# Fitting an antibody to a DUF1499 protein

The target was a DUF1499 domain-containing protein from Rhodohalobacter sp., and the sequence used may be just one domain of it.

Target sequence: MAVYFPLQGSQTSDIPSNPQMHPDIEECPDSPNCIVVSKRFETEADQLYEFLEKAIADLNPHESEADLSELKIKSVFKIPLFGFKDDVLAIVEADGANSVVHIKSSSRVGYSDLGVNRRRVKKIFRKLESYLIVLNNSD

The site was largely acidic. It included a strand running from His62 to Asp67, the loop at Leu68 and Ser69, and a helix carrying Asp46, Glu50, Phe51, Glu53 and Lys54.

The binder was an antibody Fv, with a heavy chain (HC) and a light chain (LC), each numbered sequentially. At the start, HC lay mostly along the strand and LC mostly along the helix. Every structure and outcome here came from computation, and none was measured in an experiment.

Starting design: VH: EVQLVESGGGLVQPGGSLRLSCAASGFKTPIKSLHWVRQAPGKGLEWVAYISTVWGKESYADSVKGRFTISADTSKNTAYLQMNSLRAEDTAVYYCARNRVGRFGYFAYWGQGTLVTVSS VL: DIQMTQSPSSLSASVGDRVTITCRASQSITYNLAWYQQKPGKAPKLLIYSAIFLQSGVPSRFSGSRSGTDFTLTISSLQPEDFATYYCQQYFKDVYTFGQGTKVEIK

A model of the two together, with the target as the first chain:
Amino acid sequence: MAVYFPLQGSQTSDIPSNPQMHPDIEECPDSPNCIVVSKRFETEADQLYEFLEKAIADLNPHESEADLSELKIKSVFKIPLFGFKDDVLAIVEADGANSVVHIKSSSRVGYSDLGVNRRRVKKIFRKLESYLIVLNNSD
Amino acid sequence: EVQLVESGGGLVQPGGSLRLSCAASGFKTPIKSLHWVRQAPGKGLEWVAYISTVWGKESYADSVKGRFTISADTSKNTAYLQMNSLRAEDTAVYYCARNRVGRFGYFAYWGQGTLVTVSS
Amino acid sequence: DIQMTQSPSSLSASVGDRVTITCRASQSITYNLAWYQQKPGKAPKLLIYSAIFLQSGVPSRFSGSRSGTDFTLTISSLQPEDFATYYCQQYFKDVYTFGQGTKVEIK
Repeated sequence: MAVYFPLQGSQTSDIPSNPQMHPDIEECPDSPNCIVVSKRFETEADQLYEFLEKAIADLNPHESEADLSELKIKSVFKIPLFGFKDDVLAIVEADGANSVVHIKSSSRVGYSDLGVNRRRVKKIFRKLESYLIVLNNSD
Repeated sequence: EVQLVESGGGLVQPGGSLRLSCAASGFKTPIKSLHWVRQAPGKGLEWVAYISTVWGKESYADSVKGRFTISADTSKNTAYLQMNSLRAEDTAVYYCARNRVGRFGYFAYWGQGTLVTVSS
Repeated sequence: DIQMTQSPSSLSASVGDRVTITCRASQSITYNLAWYQQKPGKAPKLLIYSAIFLQSGVPSRFSGSRSGTDFTLTISSLQPEDFATYYCQQYFKDVYTFGQGTKVEIK
């Protein structure tokens, strides 16, 4: 269940109890430095993707490249200390009139990431939800 | 201090070829995507081409498909526009353009442009 | 293809005026629209991205809005440095189209 800002007309979307893994996202290994999260949003896929791009950009990735027609983003984040790198793959797919975002965030090396990948994914969703508030207020 | 610098413009006869270069400097990482946009004298802006080396994609405006080829050499931090079978209507200032890392489809950074003149 | 119809083609205004420029998309492009300012002999300068967000360093007198497929750039109080040509540009699904431009001239 996604946690939303208190928006009128926004509803807490149910992530399906057994959400289908996106075929282009590999499962995480059994290690704390990798996370995959899927969340459903009550907005059209192209619109969600627009805000997802901005949410990721606001986190100042080291590299980020998009496939706008396939609604995909690959990003690399550099950890301030020692320049360690984390990879993010984000994909949006349509779910009728709504959409699902899939995000994988994982470290290239090591076992423990001190929660960095999990916090990054939470920040992405928080920023994405804040952009949805801006959209509602511009009505 | 980010910078995009176009080069390779000049005078060419119809049916001729030119290769434009766009050299990038001051960005955090080598360019992996870039656009070309042109502007005919006294006219508006026209998007021309796009490349992403990460996704292996190239895209072209219908007006240049089959005649122009975009490419990039990340080791030289340079993108190219190979223009073949040039026509008078290709006369324009050619800009290369891109965005800040993580932003796509619109252009925060532009070069100064290089003039291509196609005439007899 | 996605057509962008920009209006007016030109306008005359005085310093201090409110100026409104519009673009209409031939289909839904969501918020995938940018606005640029261009002065003679210069490259375009990004003003607005995603239809409604102000680019860093751009004065707050500039704003953008969307109603369906209609997009508006507003300059709340025109300044001497704002006399220029303005372009909208859509970027929906790797399709990139500019409007034909609006020249803002001194009255």

## Trial 1: HC arginine 103 to serine

Changing HC arginine 103 to serine, in CDR-H3, was predicted to be beneficial. The arginine had touched target Ala57 and formed a salt bridge with Asp58. The serine instead hydrogen-bonded to target Glu65 and the Ala66 backbone, while HC Val101 gained a backbone bond with target Ser64. A smaller residue probably let the loop settle against the strand, repaying the lost salt bridge. The serine was kept.

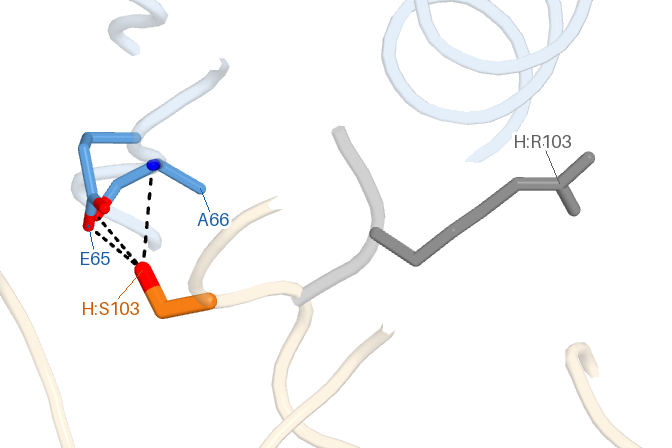
HC arginine 103 to serine is shown near target Glu65 and Ala66, with the old binder laid onto the new pose, the old side chain gray, the new one orange and target residues blue. Only one of the repeated predictions is pictured each time, with dashes for its possible hydrogen bonds; the text counts only contacts that most of the models share.

## Trial 2: HC threonine 29 to arginine

HC threonine 29 to arginine, in CDR-H1, was predicted to be strongly deleterious. The threonine had rested against target His62 and Glu63, hydrogen-bonding to the latter. With arginine, no reliable binding pose emerged. A positive charge might seem natural beside a glutamate, but this long side chain may not have fitted. Threonine stayed.

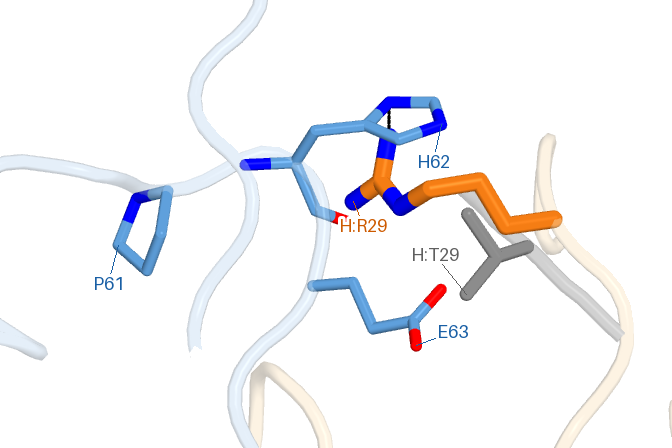
HC threonine 29 to arginine is shown beside target Pro61, His62 and Glu63.

## Trial 3: HC phenylalanine 104 to valine

In CDR-H3, HC phenylalanine 104 to valine was predicted to be neutral. The ring had lain against target Glu53 and Ala57, whereas valine reached only Glu53. Small gains appeared elsewhere, including a backbone hydrogen bond from HC Ser103 to target Glu65. The full ring therefore seemed dispensable, but with nothing to choose between the two, the best design so far kept phenylalanine.

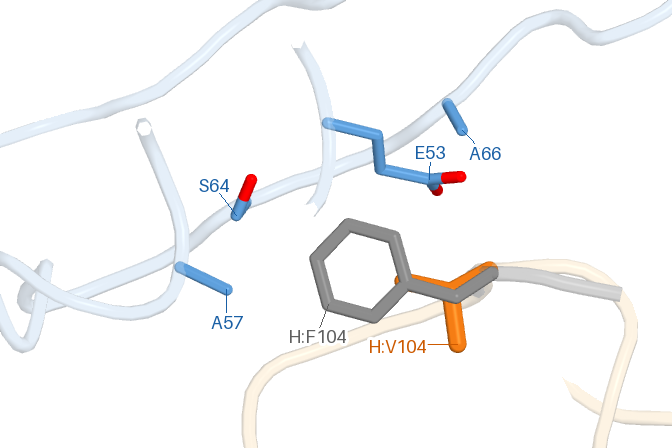
HC phenylalanine 104 to valine is shown with target Glu53, Ala57, Ser64 and Ala66.

## Trial 4: HC threonine 29 to serine and LC phenylalanine 53 to tyrosine

Together, HC threonine 29 to serine and LC phenylalanine 53 to tyrosine were predicted to be highly deleterious. In CDR-H1, serine still touched target His62 but lost Glu63. In CDR-L2, tyrosine still touched target Lys54 but lost Phe51. LC Asp94 also lost its hydrogen bonds to the backbone of target Leu68 and Ser69. Removing a methyl and adding a hydroxyl may each have loosened the packing, but their effects could not be separated. Both were dropped.

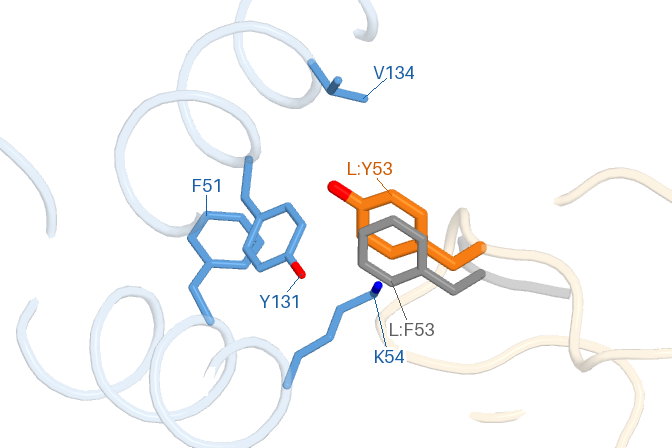
LC phenylalanine 53 to tyrosine is shown among target Phe51, Lys54, Tyr131 and Val134.

## Trial 5: HC glycine 105 to glutamate

For HC glycine 105 to glutamate, in CDR-H3, the prediction was strongly deleterious. The glycine had only grazed target Leu68, yet its replacement left no dependable pose. Glutamate added both bulk and negative charge near an acidic surface, and either could have been the problem. Glycine remained.

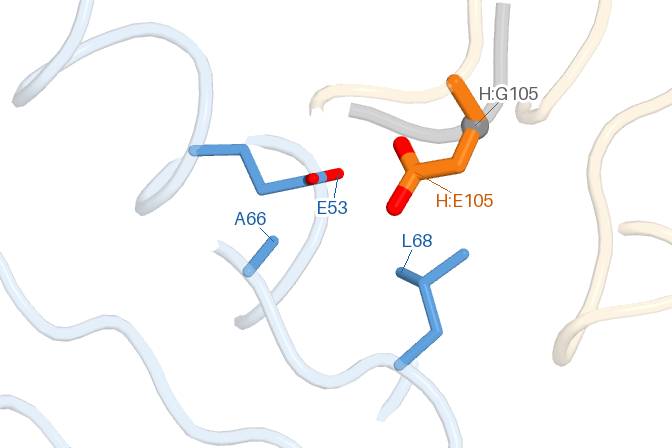
HC glycine 105 to glutamate is shown near target Glu53, Ala66 and Leu68.

## Trial 6: LC lysine 93 to leucine

LC lysine 93 to leucine, in CDR-L3, was predicted to be severely deleterious. The lysine had formed a salt bridge with target Asp46, which leucine cannot do, and the variant could not be placed with confidence. That charge pair probably helped anchor LC, and the lysine was retained.

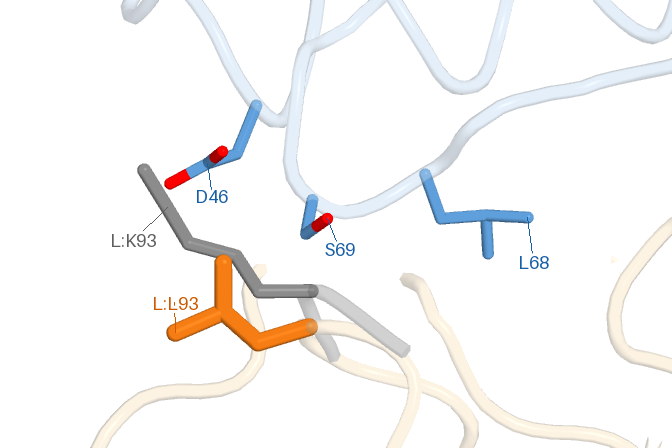
LC lysine 93 to leucine is shown with target Asp46, Leu68 and Ser69.

## Trial 7: LC threonine 30 to isoleucine

Replacing LC threonine 30 with isoleucine, in CDR-L1, was predicted to be strongly deleterious. The threonine had only brushed target Glu44, Asp46 and Gln47, and isoleucine packed more closely on the last two. Across the interface, though, HC Thr29 lost target Glu63 and HC Val54 lost target Lys74, while other contacts formed. These mixed changes did not clearly explain the result, although a greasy side chain may have suited this polar patch poorly. The substitution was discarded.

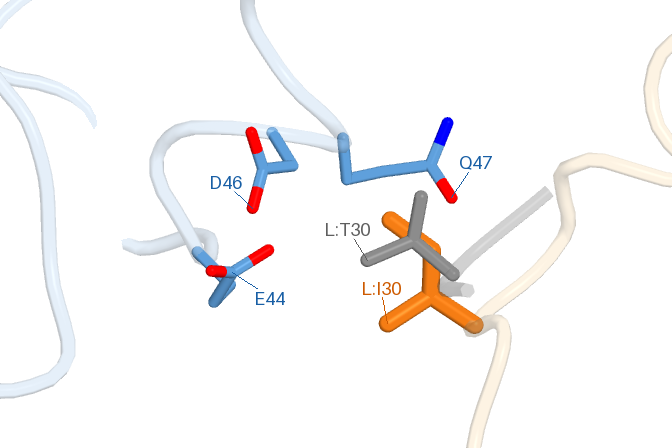
LC threonine 30 to isoleucine is shown facing target Glu44, Asp46 and Gln47.

## Trial 8: HC serine 33 to glycine

HC serine 33 to glycine, in CDR-H1, came out as highly deleterious in the prediction. The serine had hydrogen-bonded to target Glu65, and without it no trustworthy pose was found. A carboxylate within an interface needs partners to replace the water it loses, so this hydroxyl may have mattered, though glycine could also have loosened the loop. Serine stayed.

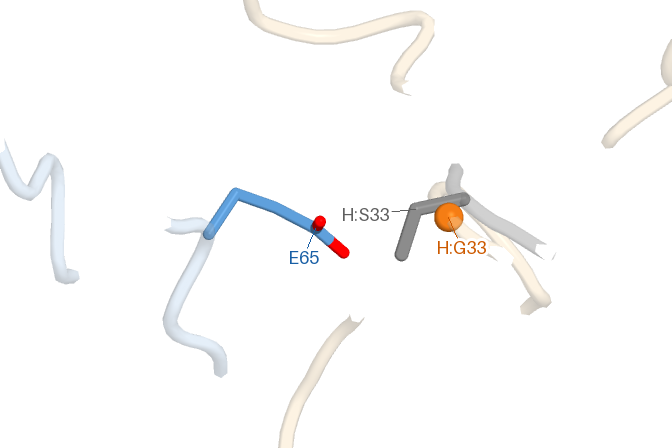
HC serine 33 to glycine is shown next to target Glu65.

## Trial 9: LC serine 50 to threonine

In CDR-L2, LC serine 50 to threonine was predicted to be beneficial. The serine had touched and hydrogen-bonded to target Glu50, whereas threonine only skimmed target Phe51. LC Tyr91 also let go of Glu50, and LC Tyr49 lost its hydrogen bond to target Lys54. In exchange, LC Tyr31 packed against target Phe51, LC Thr30 against Gln47, and HC Val101 against Glu63. The added methyl may have shifted LC into a snugger fit that outweighed the lost bonds. Threonine joined HC Ser103 in the best design so far.

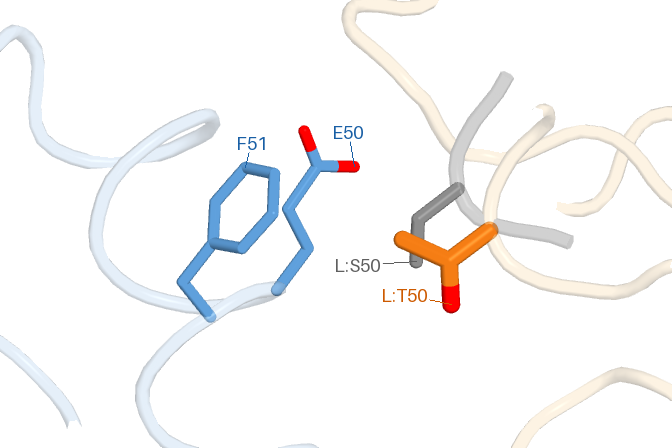
LC serine 50 to threonine is shown beside target Glu50 and Phe51.

## Trial 10: HC lysine 28 to threonine and HC serine 103 to glycine

The pairing of HC lysine 28 to threonine with HC serine 103 to glycine was predicted to be deleterious. In CDR-H1, the lysine had leaned on target His62, and threonine hydrogen-bonded to that residue's backbone. In CDR-H3, glycine lost the serine's backbone bonds with target Ser64 and Ala66, although HC Arg100 gained a salt bridge with target Asp58. A floppier loop may have paired less well with the strand, but neither substitution was tested alone. The pair was set aside.

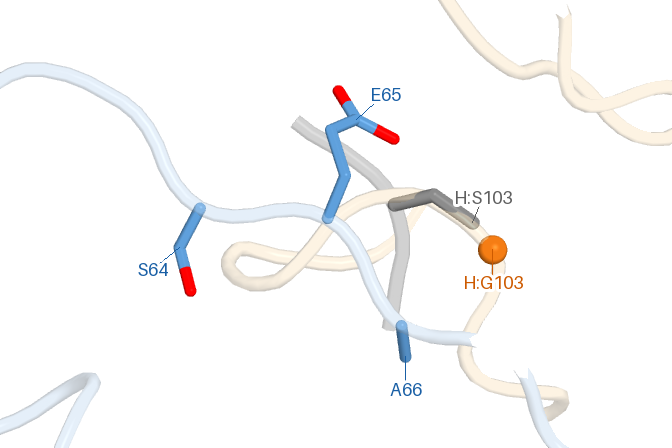
HC serine 103 to glycine is shown along target Ser64, Glu65 and Ala66.

## Trial 11: HC lysine 28 to threonine and HC serine 52 to asparagine

The pairing of HC lysine 28 to threonine with HC serine 52 to asparagine was predicted to be beneficial. Threonine again traded packing on target His62 for a bond to its backbone. In CDR-H2, the serine had scarcely reached target Glu65, but the longer asparagine hydrogen-bonded to it, and HC Trp55 now packed against it too. HC Thr29 lost its bond to target Glu63, so that bond was apparently not essential. An extra donor for Glu65 made chemical sense, but the credit belonged to the pair, and both were carried forward.

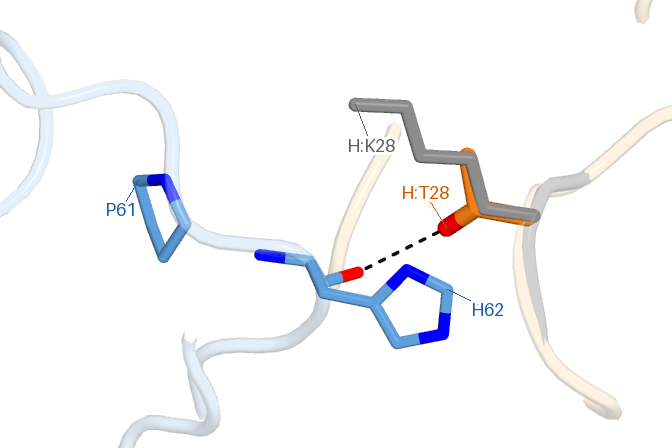
HC lysine 28 to threonine is shown near target Pro61 and His62.

## Trial 12: HC lysine 57 to arginine

HC lysine 57 to arginine, in CDR-H2, was predicted to be strongly deleterious. The lysine had packed against target Asp67, formed a salt bridge with it and hydrogen-bonded to Ser69. Arginine kept only the salt bridge, and LC Lys93 also lost touch with target Ser69. Charge alone was seemingly not enough, perhaps because the broad guanidinium group fitted less well than a compact amine. Lysine was retained.

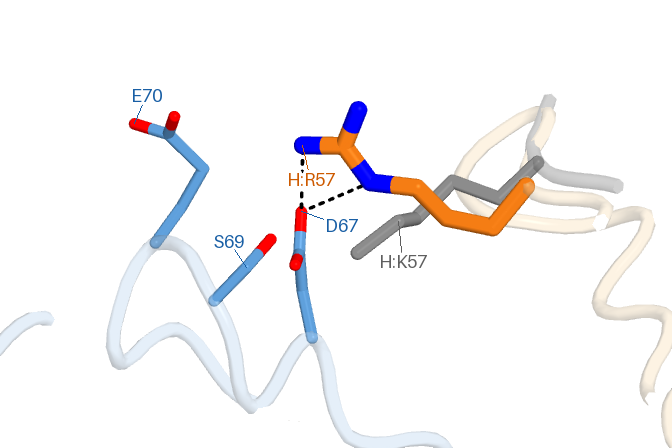
HC lysine 57 to arginine is shown with target Asp67, Ser69 and Glu70.

## Trial 13: HC tryptophan 55 to histidine and LC aspartate 94 to glutamine

Combining HC tryptophan 55 to histidine with LC aspartate 94 to glutamine was predicted to be severely deleterious. The CDR-H2 tryptophan had covered target Glu65, Asp67 and Lys72 through Lys74, and hydrogen-bonded to the Glu65 backbone. The CDR-L3 aspartate had bonded to the backbone of target Leu68 and Ser69, despite the like charge of nearby Asp67. Afterwards the antibody sat in a different pose, with histidine against target Ser138 and glutamine making no lasting contact. Either loss could have unseated it, and neither substitution was kept.

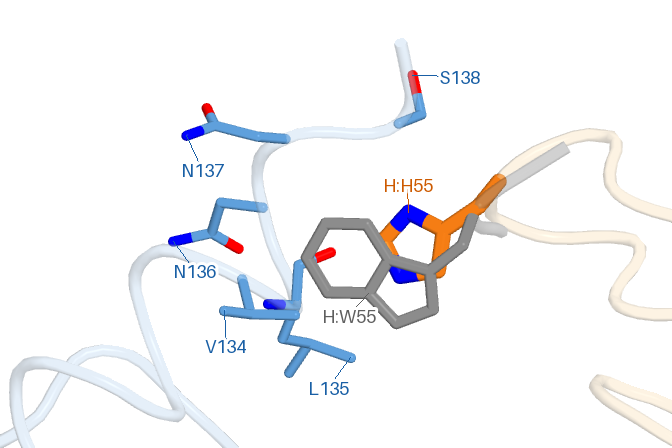
HC tryptophan 55 to histidine is shown near target Val134 through Ser138, with the old binder laid onto the new pose.

## Trial 14: HC lysine 32 to isoleucine and HC glycine 102 to lysine

The double substitution of HC lysine 32 to isoleucine and HC glycine 102 to lysine was predicted to be highly deleterious. Lys32, in CDR-H1, had formed a salt bridge with target Glu63, while Gly102, in CDR-H3, had lightly touched target Ser64 and Glu65. The variant gave no convincing pose. The lost charge pair, crowding against the strand, or both could have been responsible, and the pair was dropped.

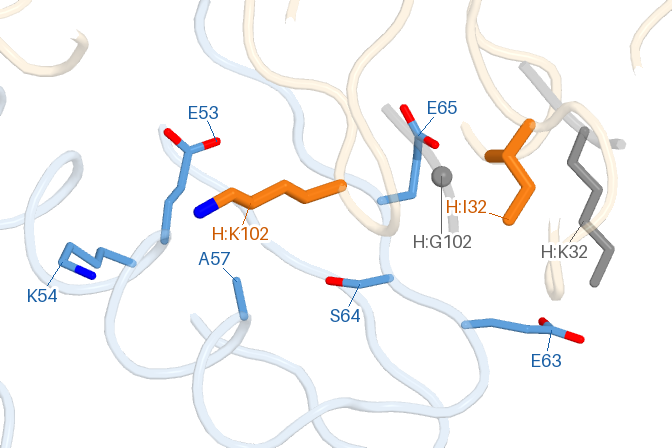
HC lysine 32 to isoleucine and HC glycine 102 to lysine are shown with target Glu53, Lys54, Ala57 and Glu63 through Glu65.

## The final design

The best design overall came from trial 11 and carried HC Thr28, Asn52 and Ser103, plus LC Thr50. It was predicted to be far better than the start, with a confidently modelled interface.

Final design: VH: EVQLVESGGGLVQPGGSLRLSCAASGFTTPIKSLHWVRQAPGKGLEWVAYINTVWGKESYADSVKGRFTISADTSKNTAYLQMNSLRAEDTAVYYCARNRVGSFGYFAYWGQGTLVTVSS VL: DIQMTQSPSSLSASVGDRVTITCRASQSITYNLAWYQQKPGKAPKLLIYTAIFLQSGVPSRFSGSRSGTDFTLTISSLQPEDFATYYCQQYFKDVYTFGQGTKVEIK

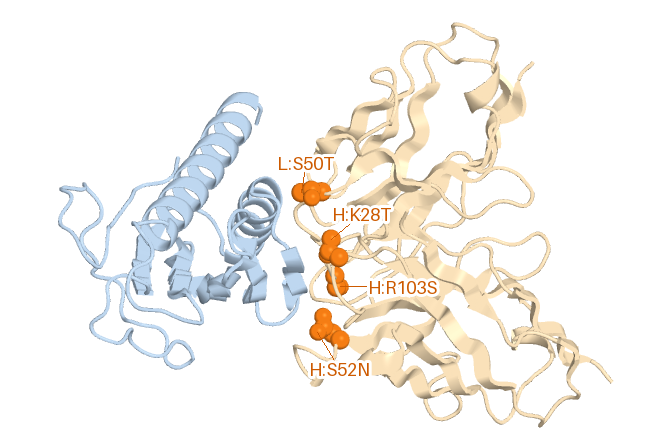
The whole final complex is shown with the target pale blue, the binder pale orange and the side chains that differ from the start as orange spheres.

## What this target wanted

Along the strand, the predictions favored polar partners for target Glu65, supplied by HC Ser33, Asn52 and Arg98, and serine at HC position 103, whose backbone paired with the target's. They favored lysines facing the other acids: HC Lys32 at target Glu63, HC Lys57 at Asp67 and LC Lys93 at Asp46. HC Trp55 gave broad packing and LC Asp94 held the target's loop backbone, although these two, like HC Lys32, were changed only in pairs.

On the helix, the predictions favored threonine at LC positions 30 and 50, with LC Tyr31 and Phe53 against target Phe51. HC position 104 accepted either phenylalanine or valine.

They argued against arginine at HC position 29, 57 or 103, glutamate at HC position 105, glycine at HC position 33, and greasy replacements at LC position 30 or 93. On this acidic surface, positive charge appeared to help only where the side chain also fitted.